How does a small protein grip a helical surface on which a few greasy side chains sit among polar and charged ones? It has to cover the hydrophobic patch without stripping water from polar groups that then have no partner. That is the problem at this site on a bacterial L-rhamnose mutarotase.

The target sequence is: MKCRMFSAFRLKPESVPEYVRLHQQVWPELLQVYREAGITQISCFLNGCDVVVYSEYEQEVYQQAKESLSHNSIELRWQALMQTLRDPYFQVLRFEEIFHMSALEGNL

The starting design is a 77-residue minibinder: KFHPEYGFFLFENFLKEIGNVEKGRAKARTLLEVFKDEVDLDELIAFSESIEDDSPLMKRAKEVYREVVEEFKREQQ

A model of the two together, with the target as the first chain:
Amino acid sequence: MKCRMFSAFRLKPESVPEYVRLHQQVWPELLQVYREAGITQISCFLNGCDVVVYSEYEQEVYQQAKESLSHNSIELRWQALMQTLRDPYFQVLRFEEIFHMSALEGNL
Amino acid sequence: KFHPEYGFFLFENFLKEIGNVEKGRAKARTLLEVFKDEVDLDELIAFSESIEDDSPLMKRAKEVYREVVEEFKREQQ
């Protein structure tokens, strides 16, 4: 079953250029770790210092992989790096999905 | 080589697991293995103990963290 997640956070203003640079060439080994964990889409959007992240994942695969992912050395190194760029006083926002539409289901 | 900001990252991620002491010890161990060449072990202990929070949970967290870091430090010799 495919699930969706949406979150938002803020960067330190001085960290915005480095955040963008790092996301132009996300570590290939990290992307592979995410694929193996059932994560099928990640999109990061930026406006000023504000970032929103949209992701999709295969629920069954992701639930089996969550614990291992949270201890993965590549993931931990990336998360440590990302934490140095975020505004530590802005609490990460999580969102409830209240509507979804897929045009691929367009048969009458 | 040494990344002082990682000390905060390590302790914060350890705290997320402190509700289960065995998971907390395992998490701290994993963090130490991953970052051992990038942190100073004595400074990690000093950081955790510098936090001015007297709550029973925080006191317990600091004790567990110190125990795990000191055990890890002995194994590196």

All structures and effects described here are computed predictions, with no experimental test behind them.

The binder's first helix lays Y6, F8 and F9 against the target around Q79, A80, Q83 and T84, while its second helix covers the stretch from S70 to R77. Each variant is built on the reference, meaning the best design so far, and is compared with it.

What happens when the starting design takes F9I and E38S? Predicted affinity falls sharply. In the reference, F9 rests against the target's Q79, A80 and Q83, and E38, on a binder loop, forms a salt bridge with the target's R77. The variant has no reliably placed complex. Losing either the ring or the charge could be responsible.

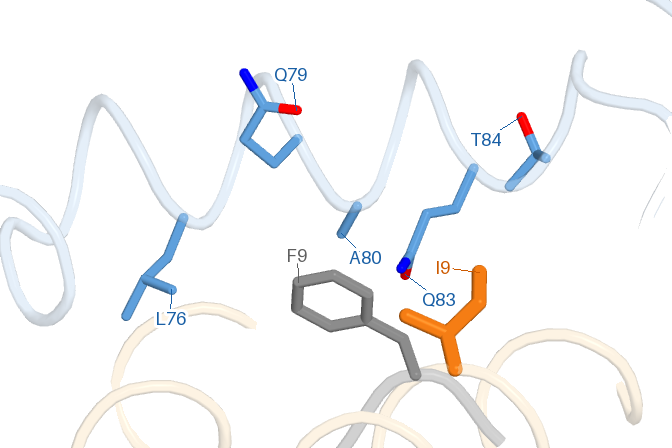
F9I near target L76, Q79, A80, Q83 and T84, with the old side chain in gray, the new one in orange and target residues in blue. The close-ups each come from a single predicted structure, whose polar contacts are dashed; only those that persist from model to model count as bonds in the text.

How do Y6F and F8L, both in the first helix, fare? They are predicted to impair binding. Without its hydroxyl, residue 6 still meets the target's A80 but loses T84, as does the binder's neighboring E5. Leucine at 8 only grazes the target's Q83, where phenylalanine packs. Thinner coverage around T84 may be the cost, though neither mutation is tested alone.

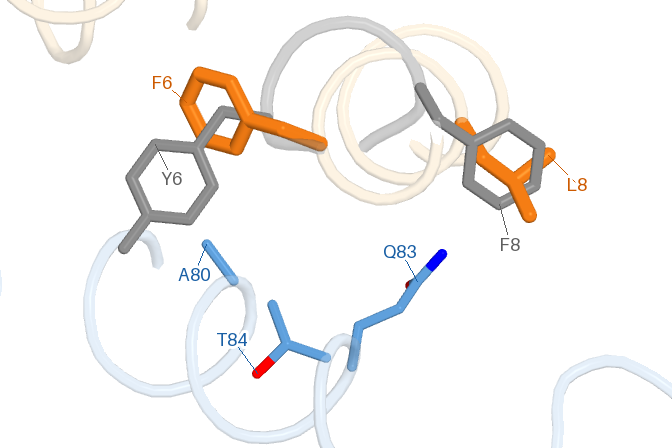
Y6F and F8L beside target A80, Q83 and T84.

What does F9W do by itself? It is predicted to impair binding severely. Phenylalanine's seat on target Q79, A80 and Q83 gives way to no dependable binding arrangement. Tryptophan is also aromatic and largely hydrophobic, so the likely trouble is shape: the small target alanine may leave room for a single ring but not a fused pair.

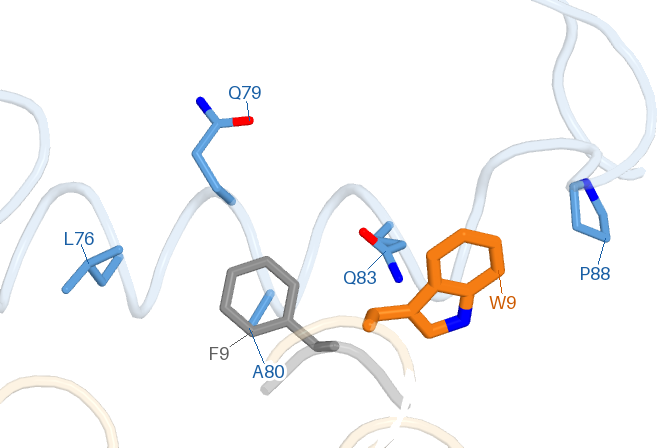
F9W overlaid on the reference pose, with target L76, Q79, A80, Q83 and P88.

What about F9T with E12N? Predicted affinity drops steeply, and the binder has no clear position on the target. Its E12 only brushes the target's Q83 in the reference, so suspicion falls mainly on position 9. Threonine is too short to cover what the ring covers, and both new residues tend to be less comfortable in a helix.

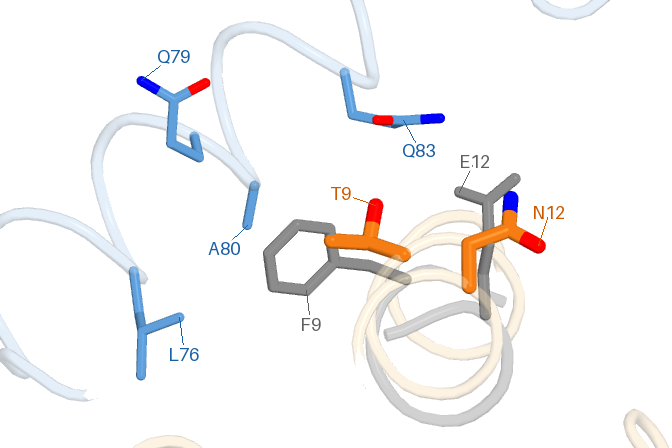
F9T and E12N facing target L76, Q79, A80 and Q83.

How do the same positions respond to F9Y and E12M? This pair is also predicted to impair binding greatly. Tyrosine adds a hydroxyl to the ring lying on target Q79, A80 and Q83, and methionine removes a charge near Q83. Burying that hydroxyl may be costly, but the modelled complex is too uncertain to show it.

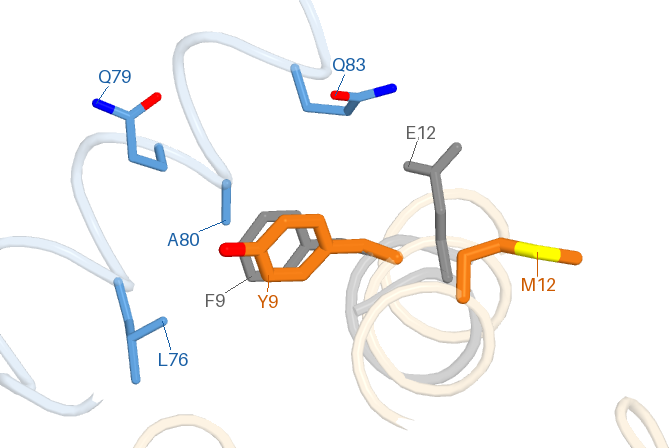
F9Y and E12M with target L76, Q79, A80 and Q83.

Does F8M alone make a difference? Predicted affinity rises, and this variant becomes the reference. Phenylalanine packs against the target's Q83, whereas methionine hardly reaches it, so the contacts do not explain the gain. Perhaps a flexible chain suits this polar edge better than a bulky ring does.

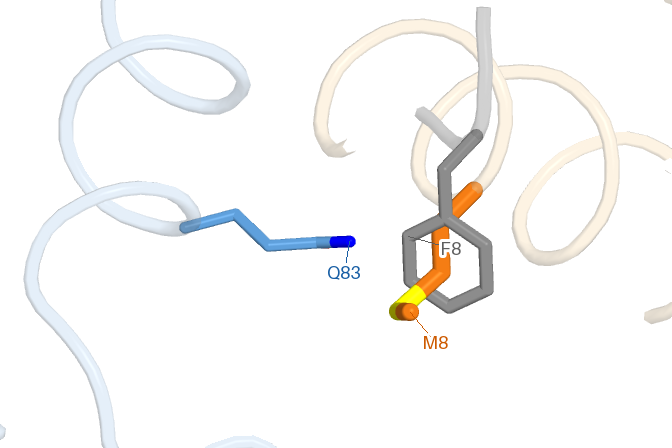
F8M next to target Q83.

What comes of adding F2K, A26K and I51V? Together they are predicted to improve binding, and all three join M8 in the reference. In the second helix, lysine 26 lies against the target's H71, which alanine only skims. Binder positions 2 and 51 are in loops and make no lasting target contact before or after. Meanwhile the binder's E5 loses its salt bridge to target K12 and its packing on T84. The longer reach at 26 is a plausible source of the gain, but the loop mutations could contribute indirectly.

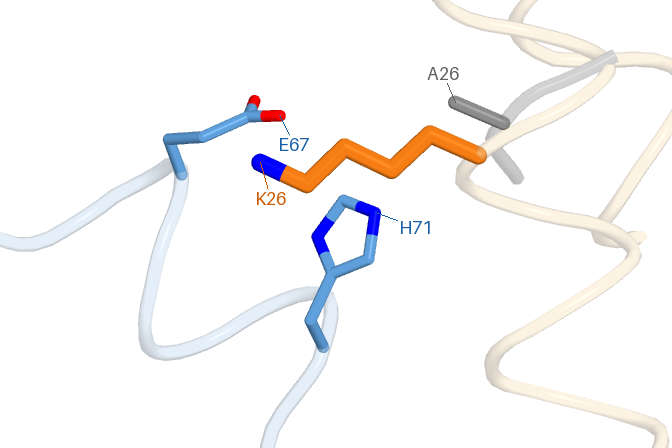
A26K with target E67 and H71.

Where do Y6I, M8S and K26N lead? Predicted affinity falls. Isoleucine at 6 gives up tyrosine's hold on target A80 and T84, and the shorter asparagine at 26 scarcely meets target H71. Serine at 8 gains a hydrogen bond to the target's Q83, which apparently cannot repay the lost packing. An exposed hydrogen bond often earns little, because water offers the same thing.

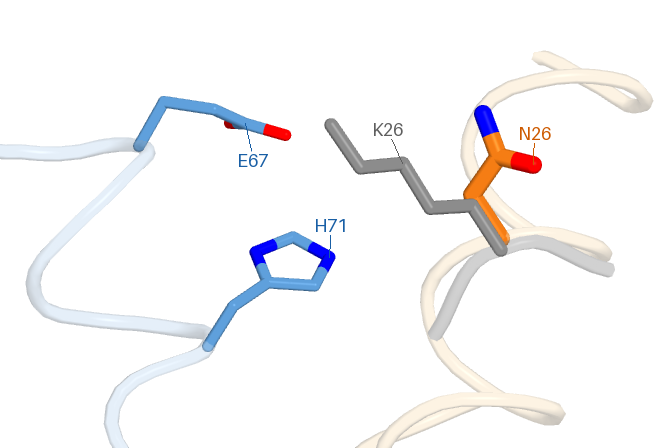
K26N beside target E67 and H71.

What is the effect of Y6W with T30L? Predicted affinity falls a long way. Tryptophan keeps target A80 but loses T84, while leucine, like threonine before it, sits on target H71. Elsewhere, the binder's K26 leaves H71, its K27 loses a hydrogen bond to the target's S70 backbone, and its V34 shifts its packing from target R77 to L76. Binder E5 regains T84. The larger side chains seem to nudge the second helix out of place.

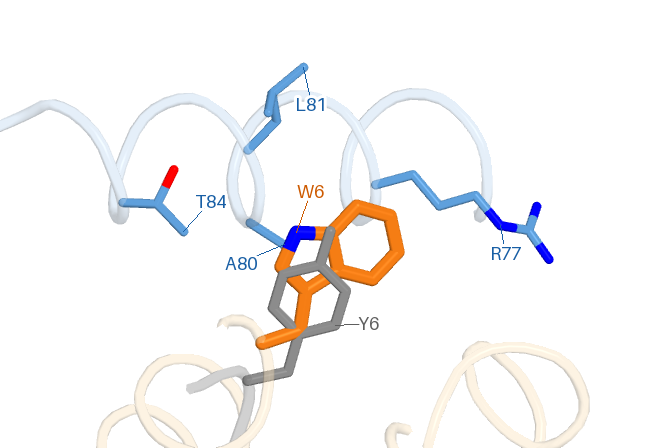
Y6W among target R77, A80, L81 and T84.

How does the first helix take M8K and E12Q? The pair is predicted to improve binding, and both mutations are carried into the reference. Lysine at 8 lightly touches the target's Q83, as methionine does, and now also P88. Glutamine at 12 keeps the hydrogen bond to Q83 that glutamate makes in the outgoing reference. With contacts so similar, the benefit may come from making this edge of the binder more positive.

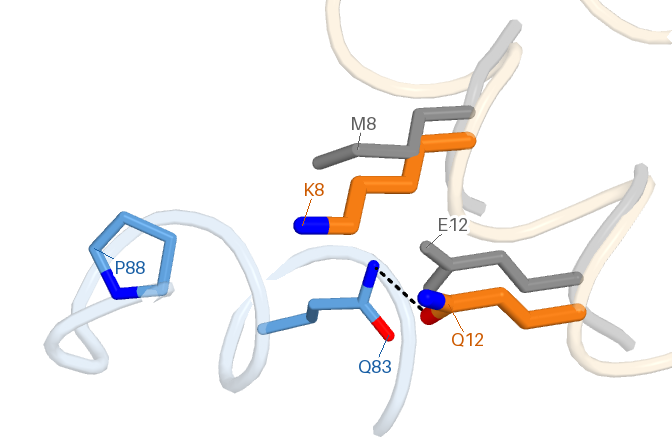
E12Q and M8K near target Q83 and P88.

What follows from Y6M, V34A and E38Q? A large loss of affinity is predicted, with no trustworthy docking. In the reference, Y6 covers target A80 and T84, V34 packs against target S73 and R77, and E38 pairs with that same arginine. The variant removes a ring, trims a hydrophobic side chain and neutralizes a charge all at once, so the blame cannot be divided.

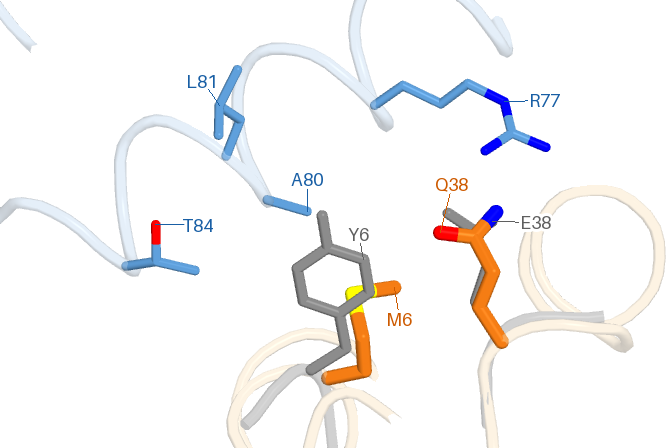
Y6M and E38Q overlaid on the reference pose, with target R77, A80, L81 and T84.

And if two glutamates change, through E5H and E38I? Binding is predicted to suffer badly, and the binder's placement becomes uncertain. In the current reference E5 leans on the target's T84, and E38 forms the salt bridge to target R77. Isoleucine cannot answer that arginine's charge, which is a likely cost, although the histidine may add its own.

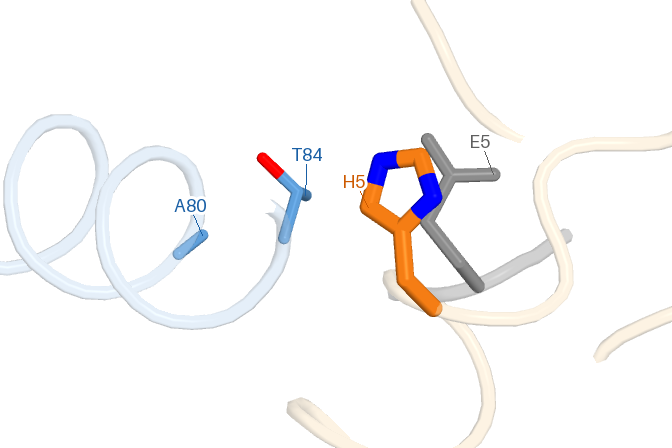
E5H beside target A80 and T84.

What do Y6H, F9L and F35Y do together? They are predicted to impair binding heavily, leaving no well-defined complex. The three original rings cover the target from L76 to T84, all touching A80, with the second helix's F35 on L76 and R77 as well. Making two of them more polar and the third aliphatic probably weakens this hydrophobic cluster.

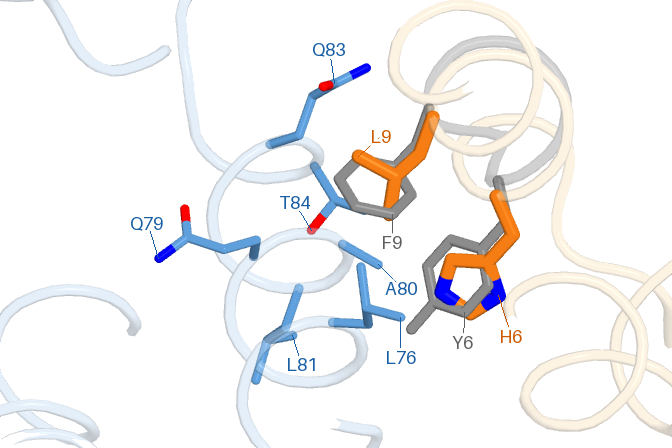
F9L and Y6H overlaid on the reference pose, with target L76, Q79, A80, L81, Q83 and T84.

How does Y6V combine with F35E? Predicted affinity plunges, and no credible binding geometry emerges. Glutamate at 35 could in principle pair with the target's R77, but it also puts a charge where phenylalanine covers the nonpolar L76 and A80. Valine at 6 probably lacks tyrosine's reach toward target A80 and T84.

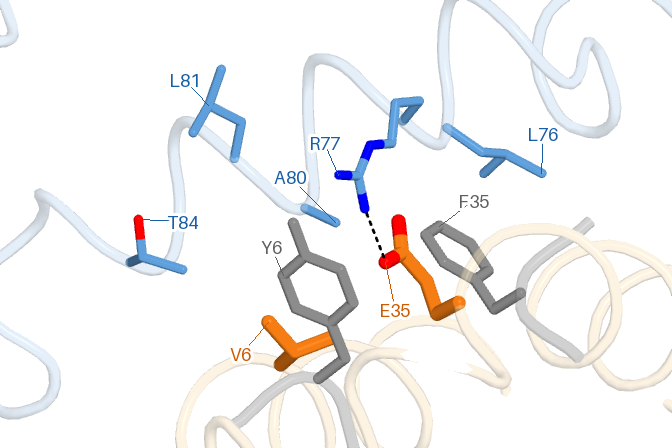
F35E and Y6V with target L76, R77, A80, L81 and T84.

What if K8F restores the original ring, alongside T30V? This is predicted to impair binding. Phenylalanine packs on target Q83 more closely than lysine does, and valine keeps threonine's contact with target H71. The binder's K27 loses a hydrogen bond to target S70, although a close approach of like charges between binder E17 and target E67 also disappears. The result agrees with the earlier predicted gain from F8M, but T30V may share the cost.

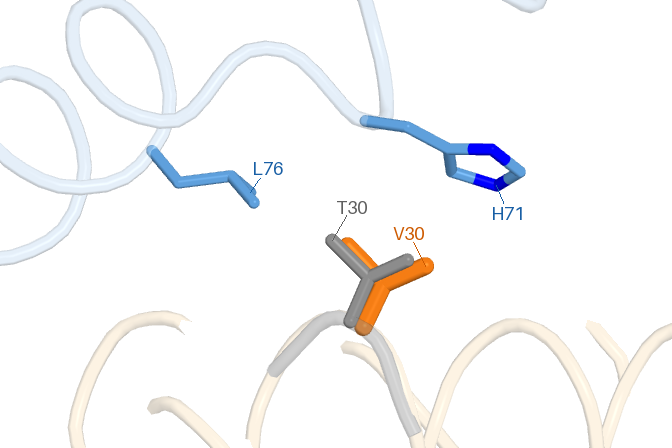
T30V near target H71 and L76.

How about Y6M with F35D? Predicted affinity falls drastically, with no settled position for the binder. The mutations remove the rings that cover target A80 and T84 on one side and L76 and R77 on the other. Aspartate is short and expensive to pull out of water, so it is probably a poor match for this patch.

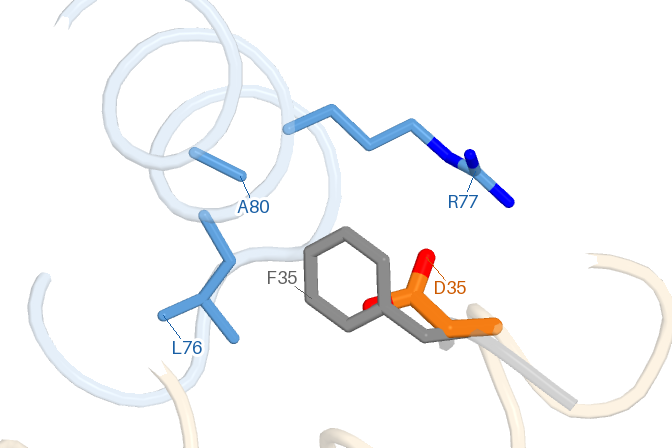
F35D overlaid on the reference pose, with target L76, R77 and A80.

What results from F9Y paired with V34I? They are predicted to impair binding strongly. Tyrosine retains packing on target L76, Q79, A80 and Q83 and adds a hydrogen bond to the L76 backbone. Isoleucine keeps valine's contacts with target S73 and R77 and also reaches L76. Farther off, binder K27 loses a hydrogen bond to target S70, and binder E17 no longer sits close to target E67. These contacts do not account for so large a loss, though extra bulk in a snug interface might.

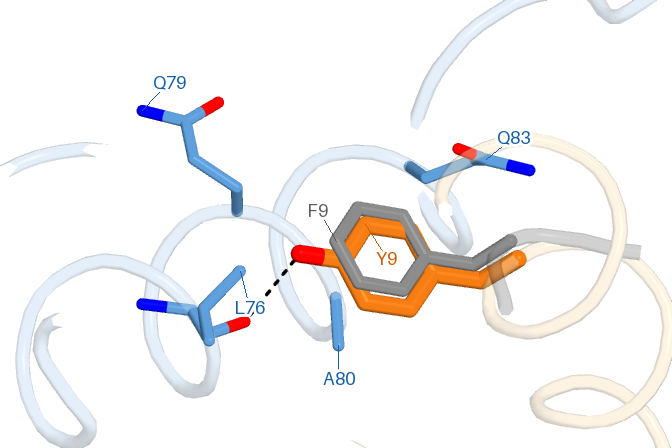
F9Y against target L76, Q79, A80 and Q83.

The best design overall carries F2K, F8K, E12Q, A26K and I51V, and is predicted to bind far better than the start, with a confidently modelled interface. Its sequence is: KKHPEYGKFLFQNFLKEIGNVEKGRKKARTLLEVFKDEVDLDELIAFSESVEDDSPLMKRAKEVYREVVEEFKREQQ

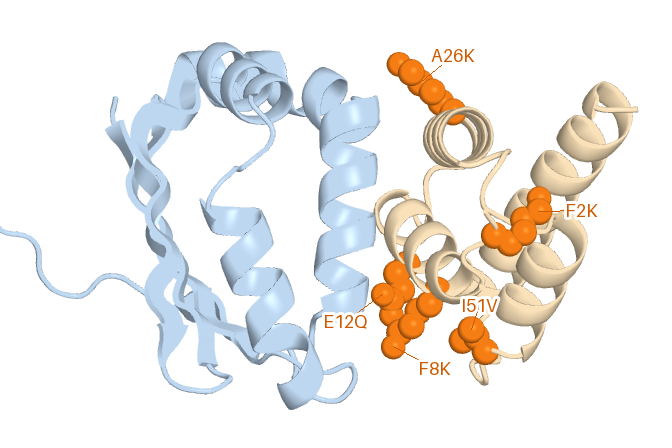
The final complex, with the target in pale blue, the binder in pale orange and side chains that differ from the start as orange spheres.

For this target, the predictions favor an aromatic cluster of binder Y6, F9 and F35 around the target's A80. The evidence is most direct at position 9, where tryptophan alone is very costly and every other replacement appears in a much poorer variant. Y6 and F35 change only in company with other mutations, but always in variants with lower predicted affinity. Beside the cluster, the favored designs keep a compact valine at binder position 34 and a glutamate at 38 to meet the target's R77.

Around that center, the predictions favor long, flexible, mostly polar side chains on the binder: lysine or methionine rather than phenylalanine at 8, glutamine at 12 to hydrogen bond with target Q83, and lysine at 26, which in the final model lies on target H71 and forms a salt bridge with E67. Binder K27 and T30 are worth keeping against target S70 and H71. The changes to avoid are added bulk or polarity in the cluster, loss of the negative charge at 38, and extra local contacts that come at the expense of K27's hydrogen bonding.